The target is a DUF317 domain-containing protein.

Target sequence: MNIARHIALIDELCFRPFPAEHGPSDVGFGGPGHHVAVLETGDVPVGDPARRAVTVDQFEKGRDAVYEVLASRWGDVDPWNLQTVLLRTEREEIPGPWAWLAVRSGVAWLWEVRGTGRWLAVAVADRDPADAVRLLALVTETAPP

Starting minibinder sequence: RRRRRRRLRREMRLFKEINELLQRLIERLRERARNGEDKESARKELKEILDRFEKLLRPGDIREMEIAIEILRRMLQ

Structure prediction before any mutation:
Amino acid sequence: MNIARHIALIDELCFRPFPAEHGPSDVGFGGPGHHVAVLETGDVPVGDPARRAVTVDQFEKGRDAVYEVLASRWGDVDPWNLQTVLLRTEREEIPGPWAWLAVRSGVAWLWEVRGTGRWLAVAVADRDPADAVRLLALVTETAPP
Amino acid sequence: RRRRRRRLRREMRLFKEINELLQRLIERLRERARNGEDKESARKELKEILDRFEKLLRPGDIREMEIAIEILRRMLQ
């Protein structure tokens, strides 16, 4: 796992113009007001929960290594629990990038990126056992709910 | 600073475990609510659980998070 590469990509996405349309990009996908970078993708077969758990642990270490670098620049943040966002989607409309993230990940490191008007969440997407485990960086101009 | 970041990472992992256990309990209660025989009881229990554990979805005392995990595990037995 290449943390320096992940940081360089996150830094670029903090200033990269957002796409006009939803769709794939060179780093993952995006759309109006957001980028999603897929920093890592697991290749564990569906139905192997022990191997999946090992991959999740590895990606969580990567997530936290990214945190160490970003926190040294932008300051420490508390863990953000996305479960409250997920529960709210059942009774109110939650902005697309945050609802999309909450269905896929339960926790994130979250910063408001000073001087950009953008928010960064770094998370491991592991909630759907039918989908690959991914390490994600979400960069968006939409404030968290 | 090193101890603070270790604590923050511990809280992150505790949140993940609480979230997983809570989601399993919520899904079990939703299934009972569709059952027909105890819909109202299941809905009331679901509301009580969400209210009870809402406080634990914020950064907080690690000891309380560990207690919440034990409570959730027992409820899922």
């Amino acid at each position: 796992m290449n943390i320096a590469r992940h940081i360089a990509l996150i830094d670029e996405l903090c200033f990269r113009p957002f796409p006009a349309e939803h769709g794939p990009s060179d780093v993952g996908f995006g759309g109006p007001g957001h980028h999603v970078a897929v920093l890592e993708t697991g290749d564990v077969p569906v139905g192997d929960p022990a191997r999946r758990a090992v991959t999740v642990d590895q990606f969580e270490k990567g997530r936290d290594a990214v945190y160490e670098v970003l926190a040294s620049r932008w300051g420490d943040v508390d863990p953000w629990n996305l479960q409250t966002v997920l529960l709210r989607t059942e009774r109110e409309e939650i902005p697309g990038p945050w609802a999309w993230l909450a269905v896929r990940s339960g926790v994130a490191w979250l910063w408001e990126v000073r001087g950009t008007g953008r928010w960064l969440a770094v998370a491991v997407a592991d909630r759907d056992p039918a989908d690959a485990v991914r390490l994600l960086a979400l960069v968006t101009e939409t404030a968290p709910p | 600073r090193r101890r603070r970041r270790r604590r923050l990472r511990r809280e992150m992992r505790l949140f993940k475990e609480i979230n997983e256990l809570l989601q399993r309990l919520i899904e079990r209660l939703r299934e009972r609510a569709r059952n027909g025989e105890d819909k109202e009881s299941a809905r009331k229990e679901l509301k009580e659980i969400l209210d009870r554990f809402e406080k634990l979805l914020r950064p907080g005392d690690i000891r309380e998070m560990e207690i919440a995990i034990e409570i959730l595990r027992r409820m899922l037995q």

All structures and binding effects described here are computed predictions that would need experiments to confirm.

## Mutant 1: Arg58His

The predicted effect of Arg58His on binding was strongly favorable. In a binder loop, Arg58 had made no consistent contact with the target, while histidine just grazed the target's Thr84. Elsewhere, the binder's Glu11 settled against the target's Pro79. These small changes do not readily explain so large a gain. The mutant replaced the starting design as the reference, the best design so far and the base for further substitutions.

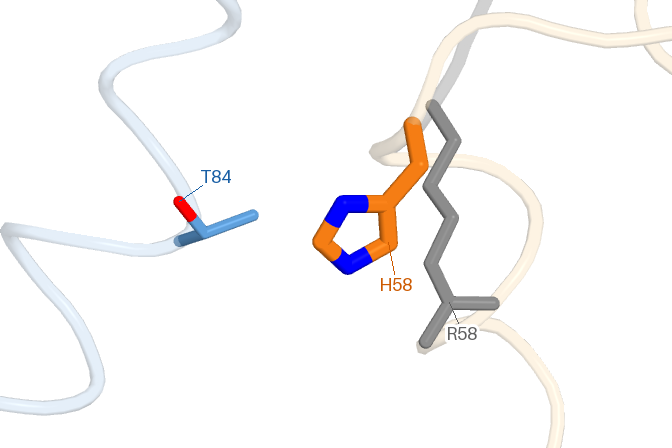
Arg58His near the target's Thr84, with the old side chain in gray, the new one in orange and the target in blue. Dashes in these pictures mark polar contacts in a single prediction; a bond that most other predictions lack is treated as absent in the text.

## Mutant 2: Asn19Thr

The short version for Asn19Thr: likely much worse binding. In the reference, Asn19 on the binder's first helix hydrogen-bonded to the target's Asn81 and the backbone of its Gly106, and rested against its Gln83. With threonine, the binder could not be placed reliably on the target. Threonine is polar too, but it is shorter and branched, and probably could not reproduce the bonds made by asparagine's amide.

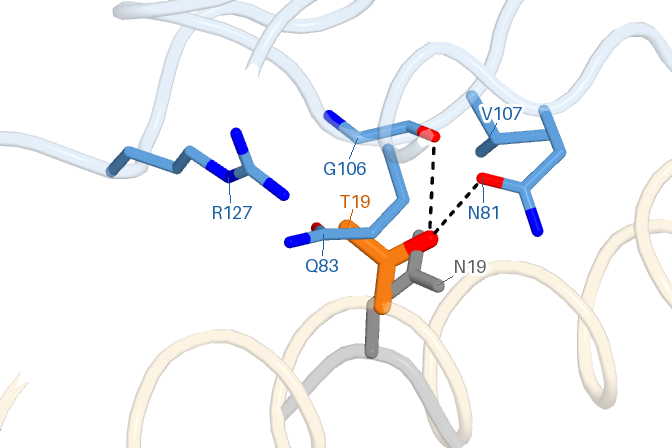
Asn19Thr with the target's Asn81, Gln83 and Gly106.

## Mutant 3: Arg4Ser/Phe15Tyr/Lys16Thr

Predicted engagement of the target fell sharply with Arg4Ser/Phe15Tyr/Lys16Thr. All three positions lie on the first helix. Arg4 had only brushed the target's Asp76, Phe15 had lain against its Pro79 and Asn81, and Lys16 had formed salt bridges with its Glu60 and Asp126. The mutant had no dependable bound structure. Removing positive charges beside an acidic surface may have hurt, but this mutant alone cannot separate that from the change of ring.

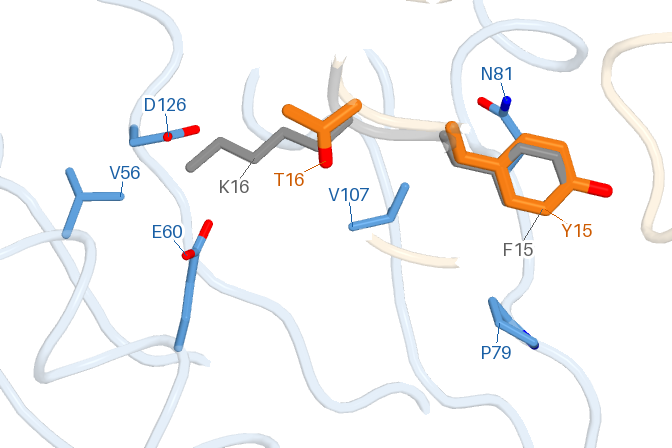
Phe15Tyr and Lys16Thr with the target's Glu60, Pro79, Asn81 and Asp126.

## Mutant 4: Arg5Tyr

Arg5Tyr, modelled against the target, was a step back from the reference. From the first helix, Arg5 had leaned on the target's Tyr67 and paired with its Glu68 and Asp76. Tyrosine kept the Tyr67 contact, packed against Glu68 and hydrogen-bonded to both Glu68 and the backbone of the target's Asp64. The binder's Arg9 also switched its salt bridge from Glu68 to Asp64. The new hydrogen bonds apparently did not make up for losing a positive charge among these acidic residues.

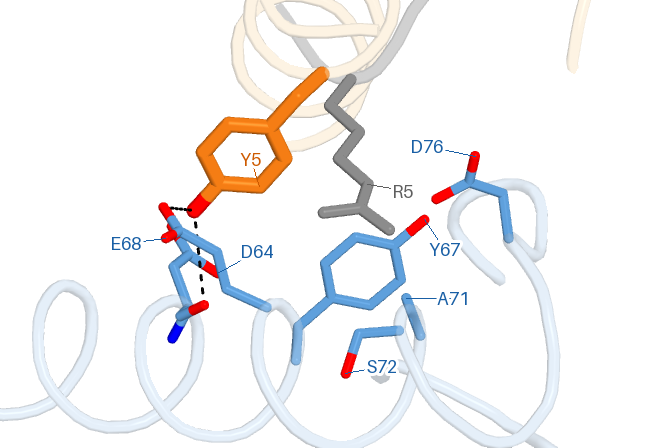
Arg5Tyr with the target's Asp64, Tyr67, Glu68 and Asp76.

## Mutant 5: Phe15Tyr

On its own, Phe15Tyr had a strongly unfavorable effect on computed binding. The ring still lay against the target's Pro79 and Asn81 and now reached its Val107, while the binder's Leu8 lost touch with the target's Asp76. The contacts give little reason for such a drop, though the added hydroxyl may have been costly to bury without a hydrogen-bonding partner. This substitution could have been enough to account for mutant 3.

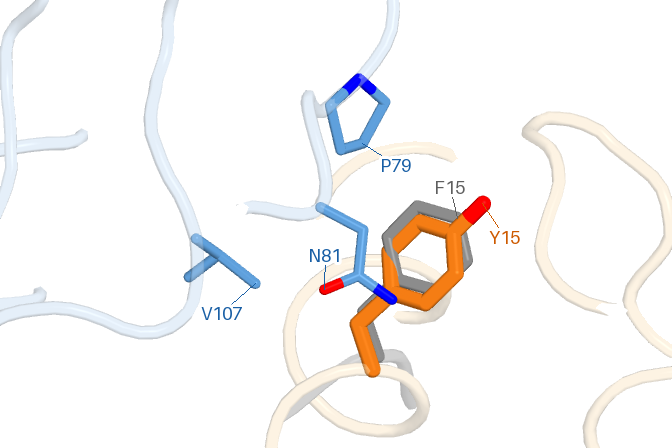
Phe15Tyr with the target's Pro79, Asn81 and Val107.

## Mutant 6: Arg5Lys/Phe15Leu/Ile26Arg

In brief, Arg5Lys/Phe15Leu/Ile26Arg was predicted to bind far worse. No reliable bound arrangement emerged from these first-helix changes. Lysine kept the charge of Arg5 but lacked the broad guanidinium group that had paired with the target's Glu68 and Asp76. Leucine removed the aromatic ring beside the target's Pro79, and arginine put a charge where Ile26 had skimmed the target's Leu87. Any of the three could have contributed.

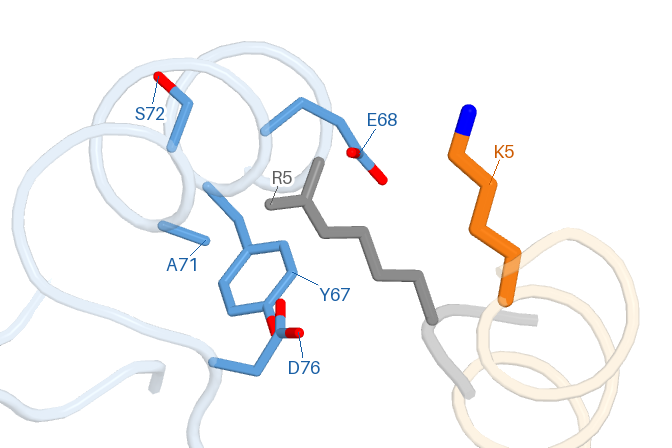
Arg5Lys with the target's Tyr67, Glu68 and Asp76.

## Mutant 7: Gln23Thr/Pro59Asp

Modelled engagement waned greatly with Gln23Thr/Pro59Asp. On the first helix, Gln23 had hydrogen-bonded to the target's Gln83, whereas the shorter threonine only grazed that residue and the target's Arg127. In the binder loop, Pro59 had rested on the target's Asp78, a contact that aspartate gave up, perhaps through charge repulsion.

The binder's Arg5, Leu8 and Arg9 also lost packing contacts, and a new salt bridge from its Glu54 to the target's Arg91 evidently did not compensate. Neither substitution can be singled out.

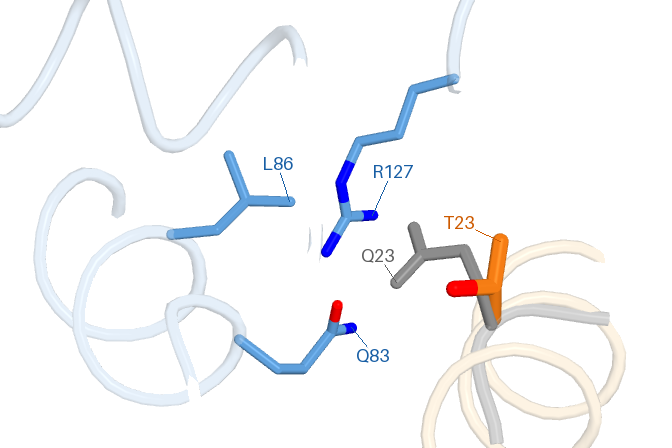
Gln23Thr with the target's Gln83, Leu86 and Arg127.

## Mutant 8: Glu11Tyr

Set against the reference, Glu11Tyr was a large regression in predicted binding. Glu11, on the first helix, had touched the target's Pro79 while sitting near the like charge of its Asp78. Tyrosine removed that repulsion and kept the proline contact, and the binder's Phe15 gained a contact with the target's Val107. The contacts do not explain the loss, although the bulky ring may have suited the site poorly.

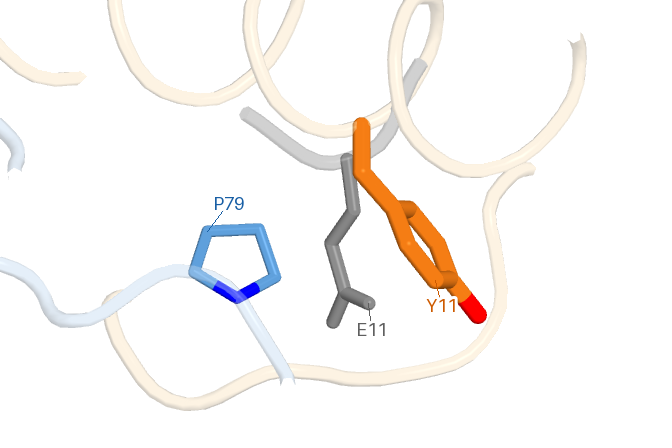
Glu11Tyr beside the target's Pro79.

## Mutant 9: Asn19Met

The computed effect of Asn19Met on binding was severely unfavorable. Methionine has no amide to replace the hydrogen bonds that Asn19 made with the target's Asn81 and Gly106, and the binder's position became uncertain. A small polar residue and a longer nonpolar one had now both fared badly here, suggesting that the site depends on asparagine's particular bonding geometry.

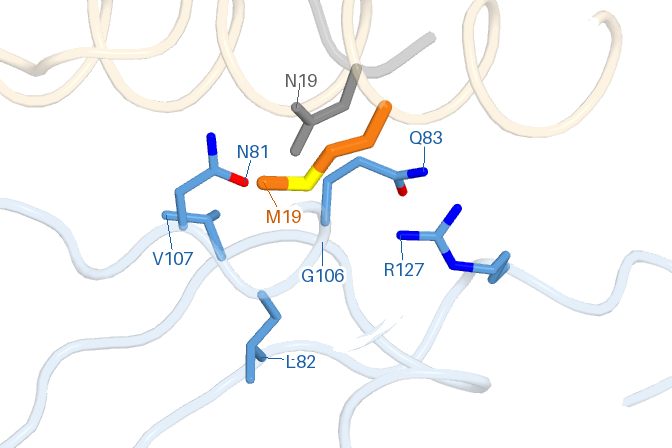
Asn19Met with the target's Asn81, Gln83 and Gly106.

## Mutant 10: Phe15Leu/Lys16Met/Gln23Tyr

The upshot for Phe15Leu/Lys16Met/Gln23Tyr: much weaker expected binding. The first helix lost the ring that had met the target's Pro79 and Asn81, the charge that had paired with its Glu60 and Asp126, and the amide that had bonded to its Gln83. No trustworthy complex was predicted, and the cost cannot be divided among the three substitutions.

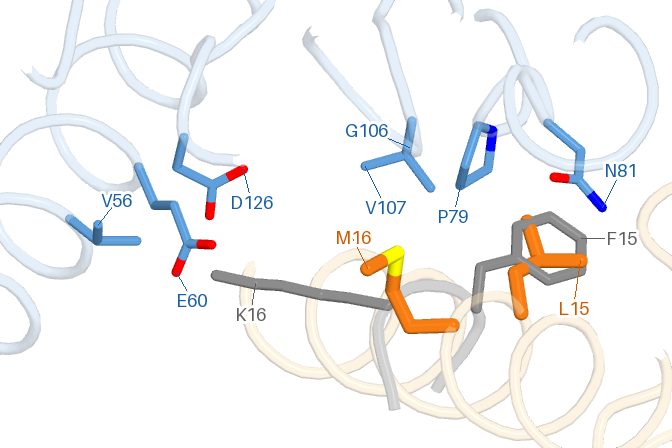
Phe15Leu and Lys16Met with the target's Glu60, Pro79, Asn81 and Asp126.

## Mutant 11: Leu8Ala/Arg9Phe/Glu11Ile

Predicted engagement of the target strengthened with Leu8Ala/Arg9Phe/Glu11Ile, all on the first helix. Leu8 had touched the target's Asp76, Pro79 and Trp109, of which alanine kept only Trp109. Arg9 had lain against the target's Asp64 and formed a salt bridge with its Glu68. Phenylalanine gave up that bridge but packed against both residues and reached the target's Tyr67 and Trp109. Ile11 kept the Pro79 contact without placing a negative charge near the target's Asp78.

Among other shifts, the binder's Arg7 gained a salt bridge to Asp78 and its Lys16 lost the one to the target's Asp126. Aromatic packing and relief of repulsion are plausible reasons for the gain, but the credit belongs to the set. All three substitutions were carried into the new reference.

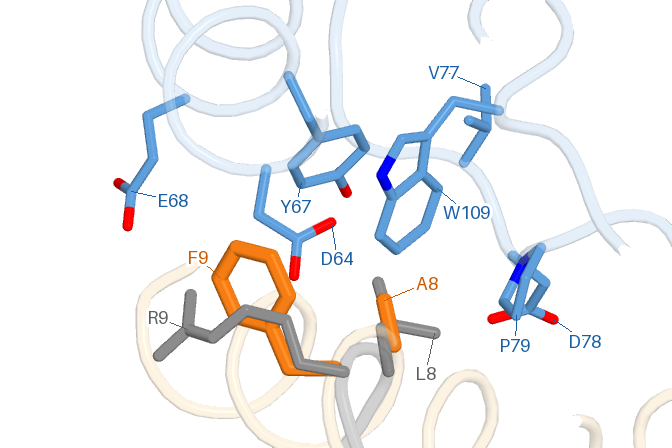
Leu8Ala and Arg9Phe with the target's Asp64, Tyr67, Glu68, Pro79 and Trp109.

## Mutant 12: Met12Ile/Leu57His

Met12Ile/Leu57His, modelled on the target, fell behind the reference. On the first helix, isoleucine retained methionine's contacts with the target's Arg63, Pro79, Val107 and Trp109. On the second, Leu57 had lain across the target's Asn81, Gln83 and Thr84. Histidine instead met its Trp80 and Asn81, with a hydrogen bond between the backbones of His57 and Asn81.

The binder's Asp51 and Glu54 also reached the target's Arg91 and Arg88, respectively, suggesting that the second helix had shifted. That shift or the branched side chain at position 12 could have caused the loss.

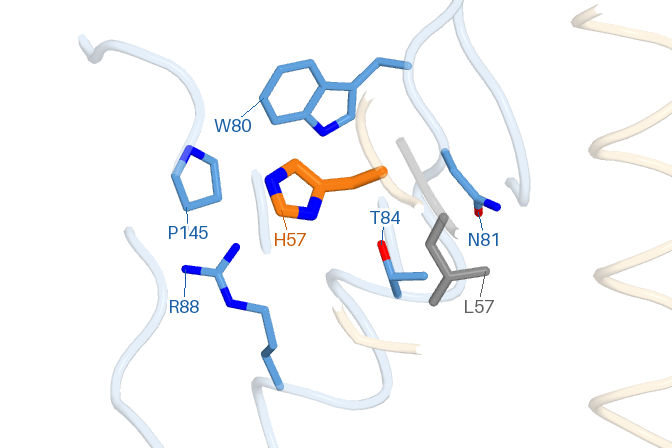
Leu57His with the target's Trp80, Asn81, Thr84 and Arg88, the old binder superimposed on the new pose.

## Mutant 13: Lys39Ala

The predicted effect of Lys39Ala on binding was essentially nil. Neither side chain at this second-helix position made lasting contact with the target. A hydrogen bond between the binder's Gln23 and the target's Gln83 reappeared without an evident benefit, and the reference kept Lys39.

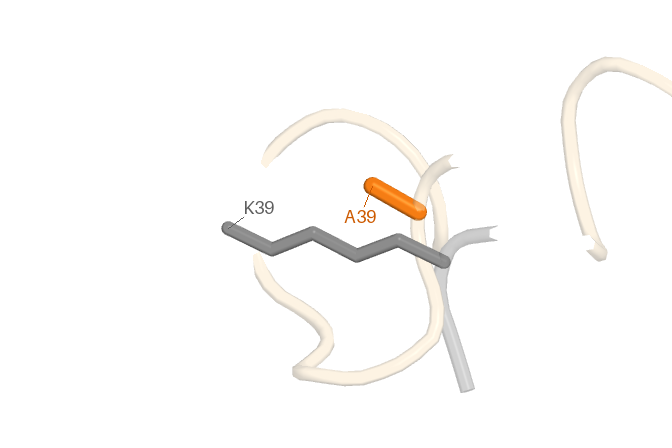
Lys39Ala, with no target residue near enough to show.

## Mutant 14: Arg1Ser/Met12Ala

The short version for Arg1Ser/Met12Ala: better predicted binding. At the binder's N-terminus, Arg1 had only brushed the target's Asp76, whereas Ser1 hydrogen-bonded to it through the backbone. Ala12 kept the target's Pro79 and Trp109 as neighbors but no longer reached its Arg63 or Val107, and the binder's Phe15 also lost Val107.

Meanwhile, the binder's Arg5 packed against the target's Glu68, and its Asn19 and Gln23 regained contacts with the target's Gln83. A smaller residue at position 12 may have let the helix seat better, though neither substitution was tested alone. Both went forward into the new reference.

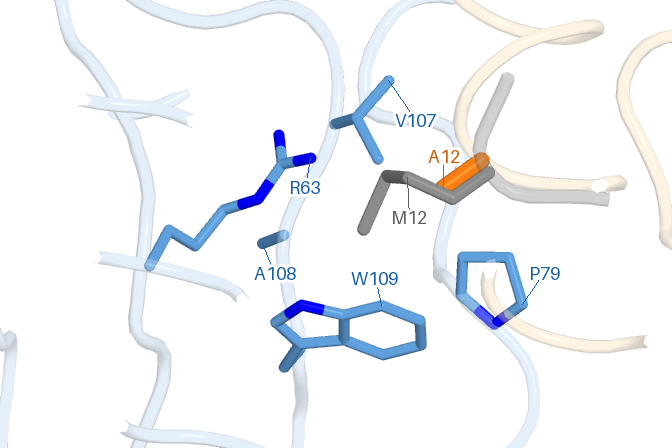
Met12Ala with the target's Arg63, Pro79, Val107 and Trp109.

## Mutant 15: Lys47Asn

Computed engagement stayed about the same with Lys47Asn. Neither lysine nor asparagine at this second-helix position held a contact with the target, so there was probably little to gain or lose. The substitution was not kept.

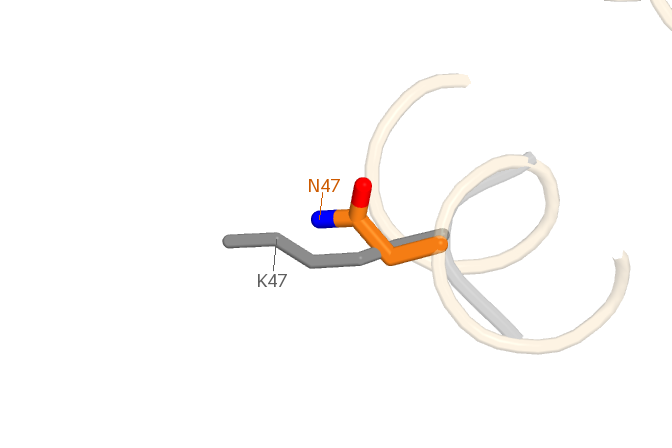
Lys47Asn, with no target residue within drawing distance.

## Mutant 16: Glu20Arg/Glu54Asp

Glu20Arg/Glu54Asp came out roughly level with the reference in predicted binding. Position 20 on the first helix and position 54 on the second had no stable target partner before or after. Extra positive charge apparently offered little without an acidic residue to pair with, and the reference stood.

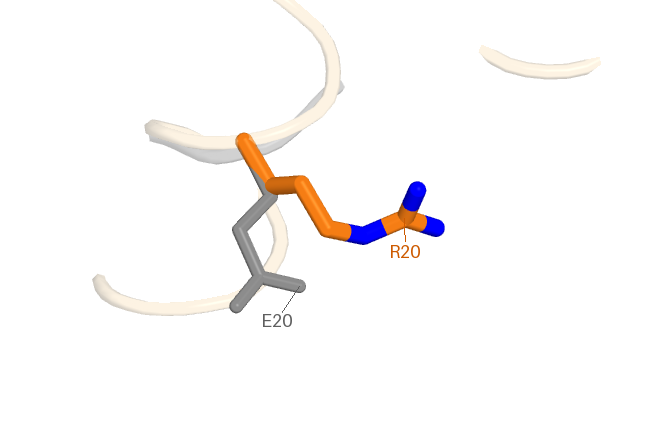
Glu20Arg, with no target residue close enough to appear.

## Mutant 17: Arg6Ala/Phe15Gln/Met65Lys

The modelled effect of Arg6Ala/Phe15Gln/Met65Lys on binding was strongly unfavorable. Positions 6 and 65, on the first and third helices, made no persistent target contact in either form. Gln15 kept the target's Asn81 as a neighbor and reached its Val107, but lost the packing that phenylalanine had made against its Pro79.

The binder's Lys16 regained a salt bridge to the target's Asp126, although its Glu20 now sat near that same negative charge. The binder's Leu57 traded packing against Asn81 for a backbone hydrogen bond. Losing the ring is the most plausible cause of the drop, but the other substitutions cannot be excluded.

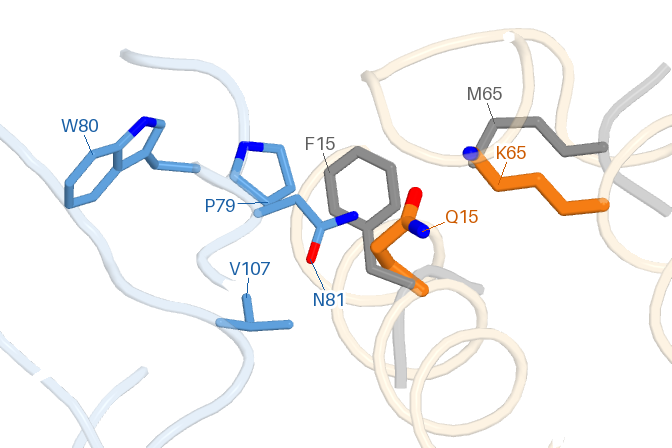
Phe15Gln and Met65Lys with the target's Pro79, Trp80, Asn81 and Val107.

## The final design

Mutant 14 was the best design overall, with far better predicted binding than the start and a confidently modelled interface. It carried Arg1Ser/Leu8Ala/Arg9Phe/Glu11Ile/Met12Ala/Arg58His.

Final sequence: SRRRRRRAFRIARLFKEINELLQRLIERLRERARNGEDKESARKELKEILDRFEKLLHPGDIREMEIAIEILRRMLQ

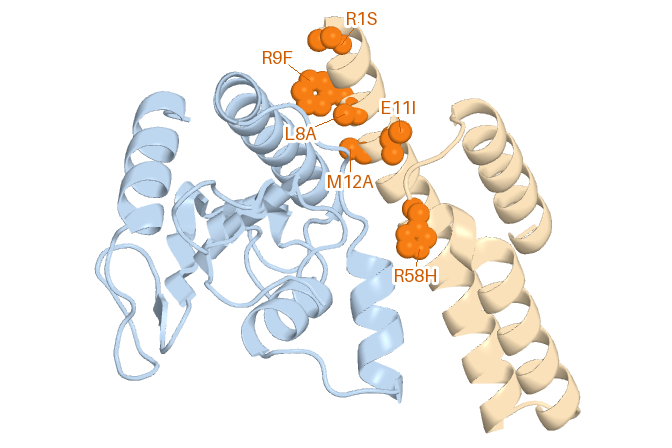
The whole final complex, with the target in pale blue, the binder in pale orange and the side chains that differ from the start as orange spheres.

## What this target wants from a binder

The predictions favor an interface carried mainly by the binder's first helix, with a nonpolar face over the target's Tyr67, Pro79 and Trp109. The best combination had phenylalanines at binder positions 9 and 15, isoleucine at 11 and small alanines at 8 and 12, though the changes among these succeeded only in groups. Further along, the predictions favor amides: Asn19 for the target's Asn81 and Gly106 backbone and, less certainly, Gln23 for its Gln83.

Around that center, the favored design paired positive side chains with acidic ones: the binder's Arg5, Arg7, Lys16 and Arg30 met the target's Asp76, Asp78, Glu60 and Glu90, respectively. The binder's Leu50, Leu57 and Pro59 added packing, and histidine was strongly preferred to arginine at 58 despite making little contact.

The predictions argue against replacing the binder's Asn19 or Phe15, where even an added hydroxyl was costly, and against tyrosine at positions 5 or 11. The changes tried away from the interface at 20, 39, 47 and 54 offered no predicted benefit.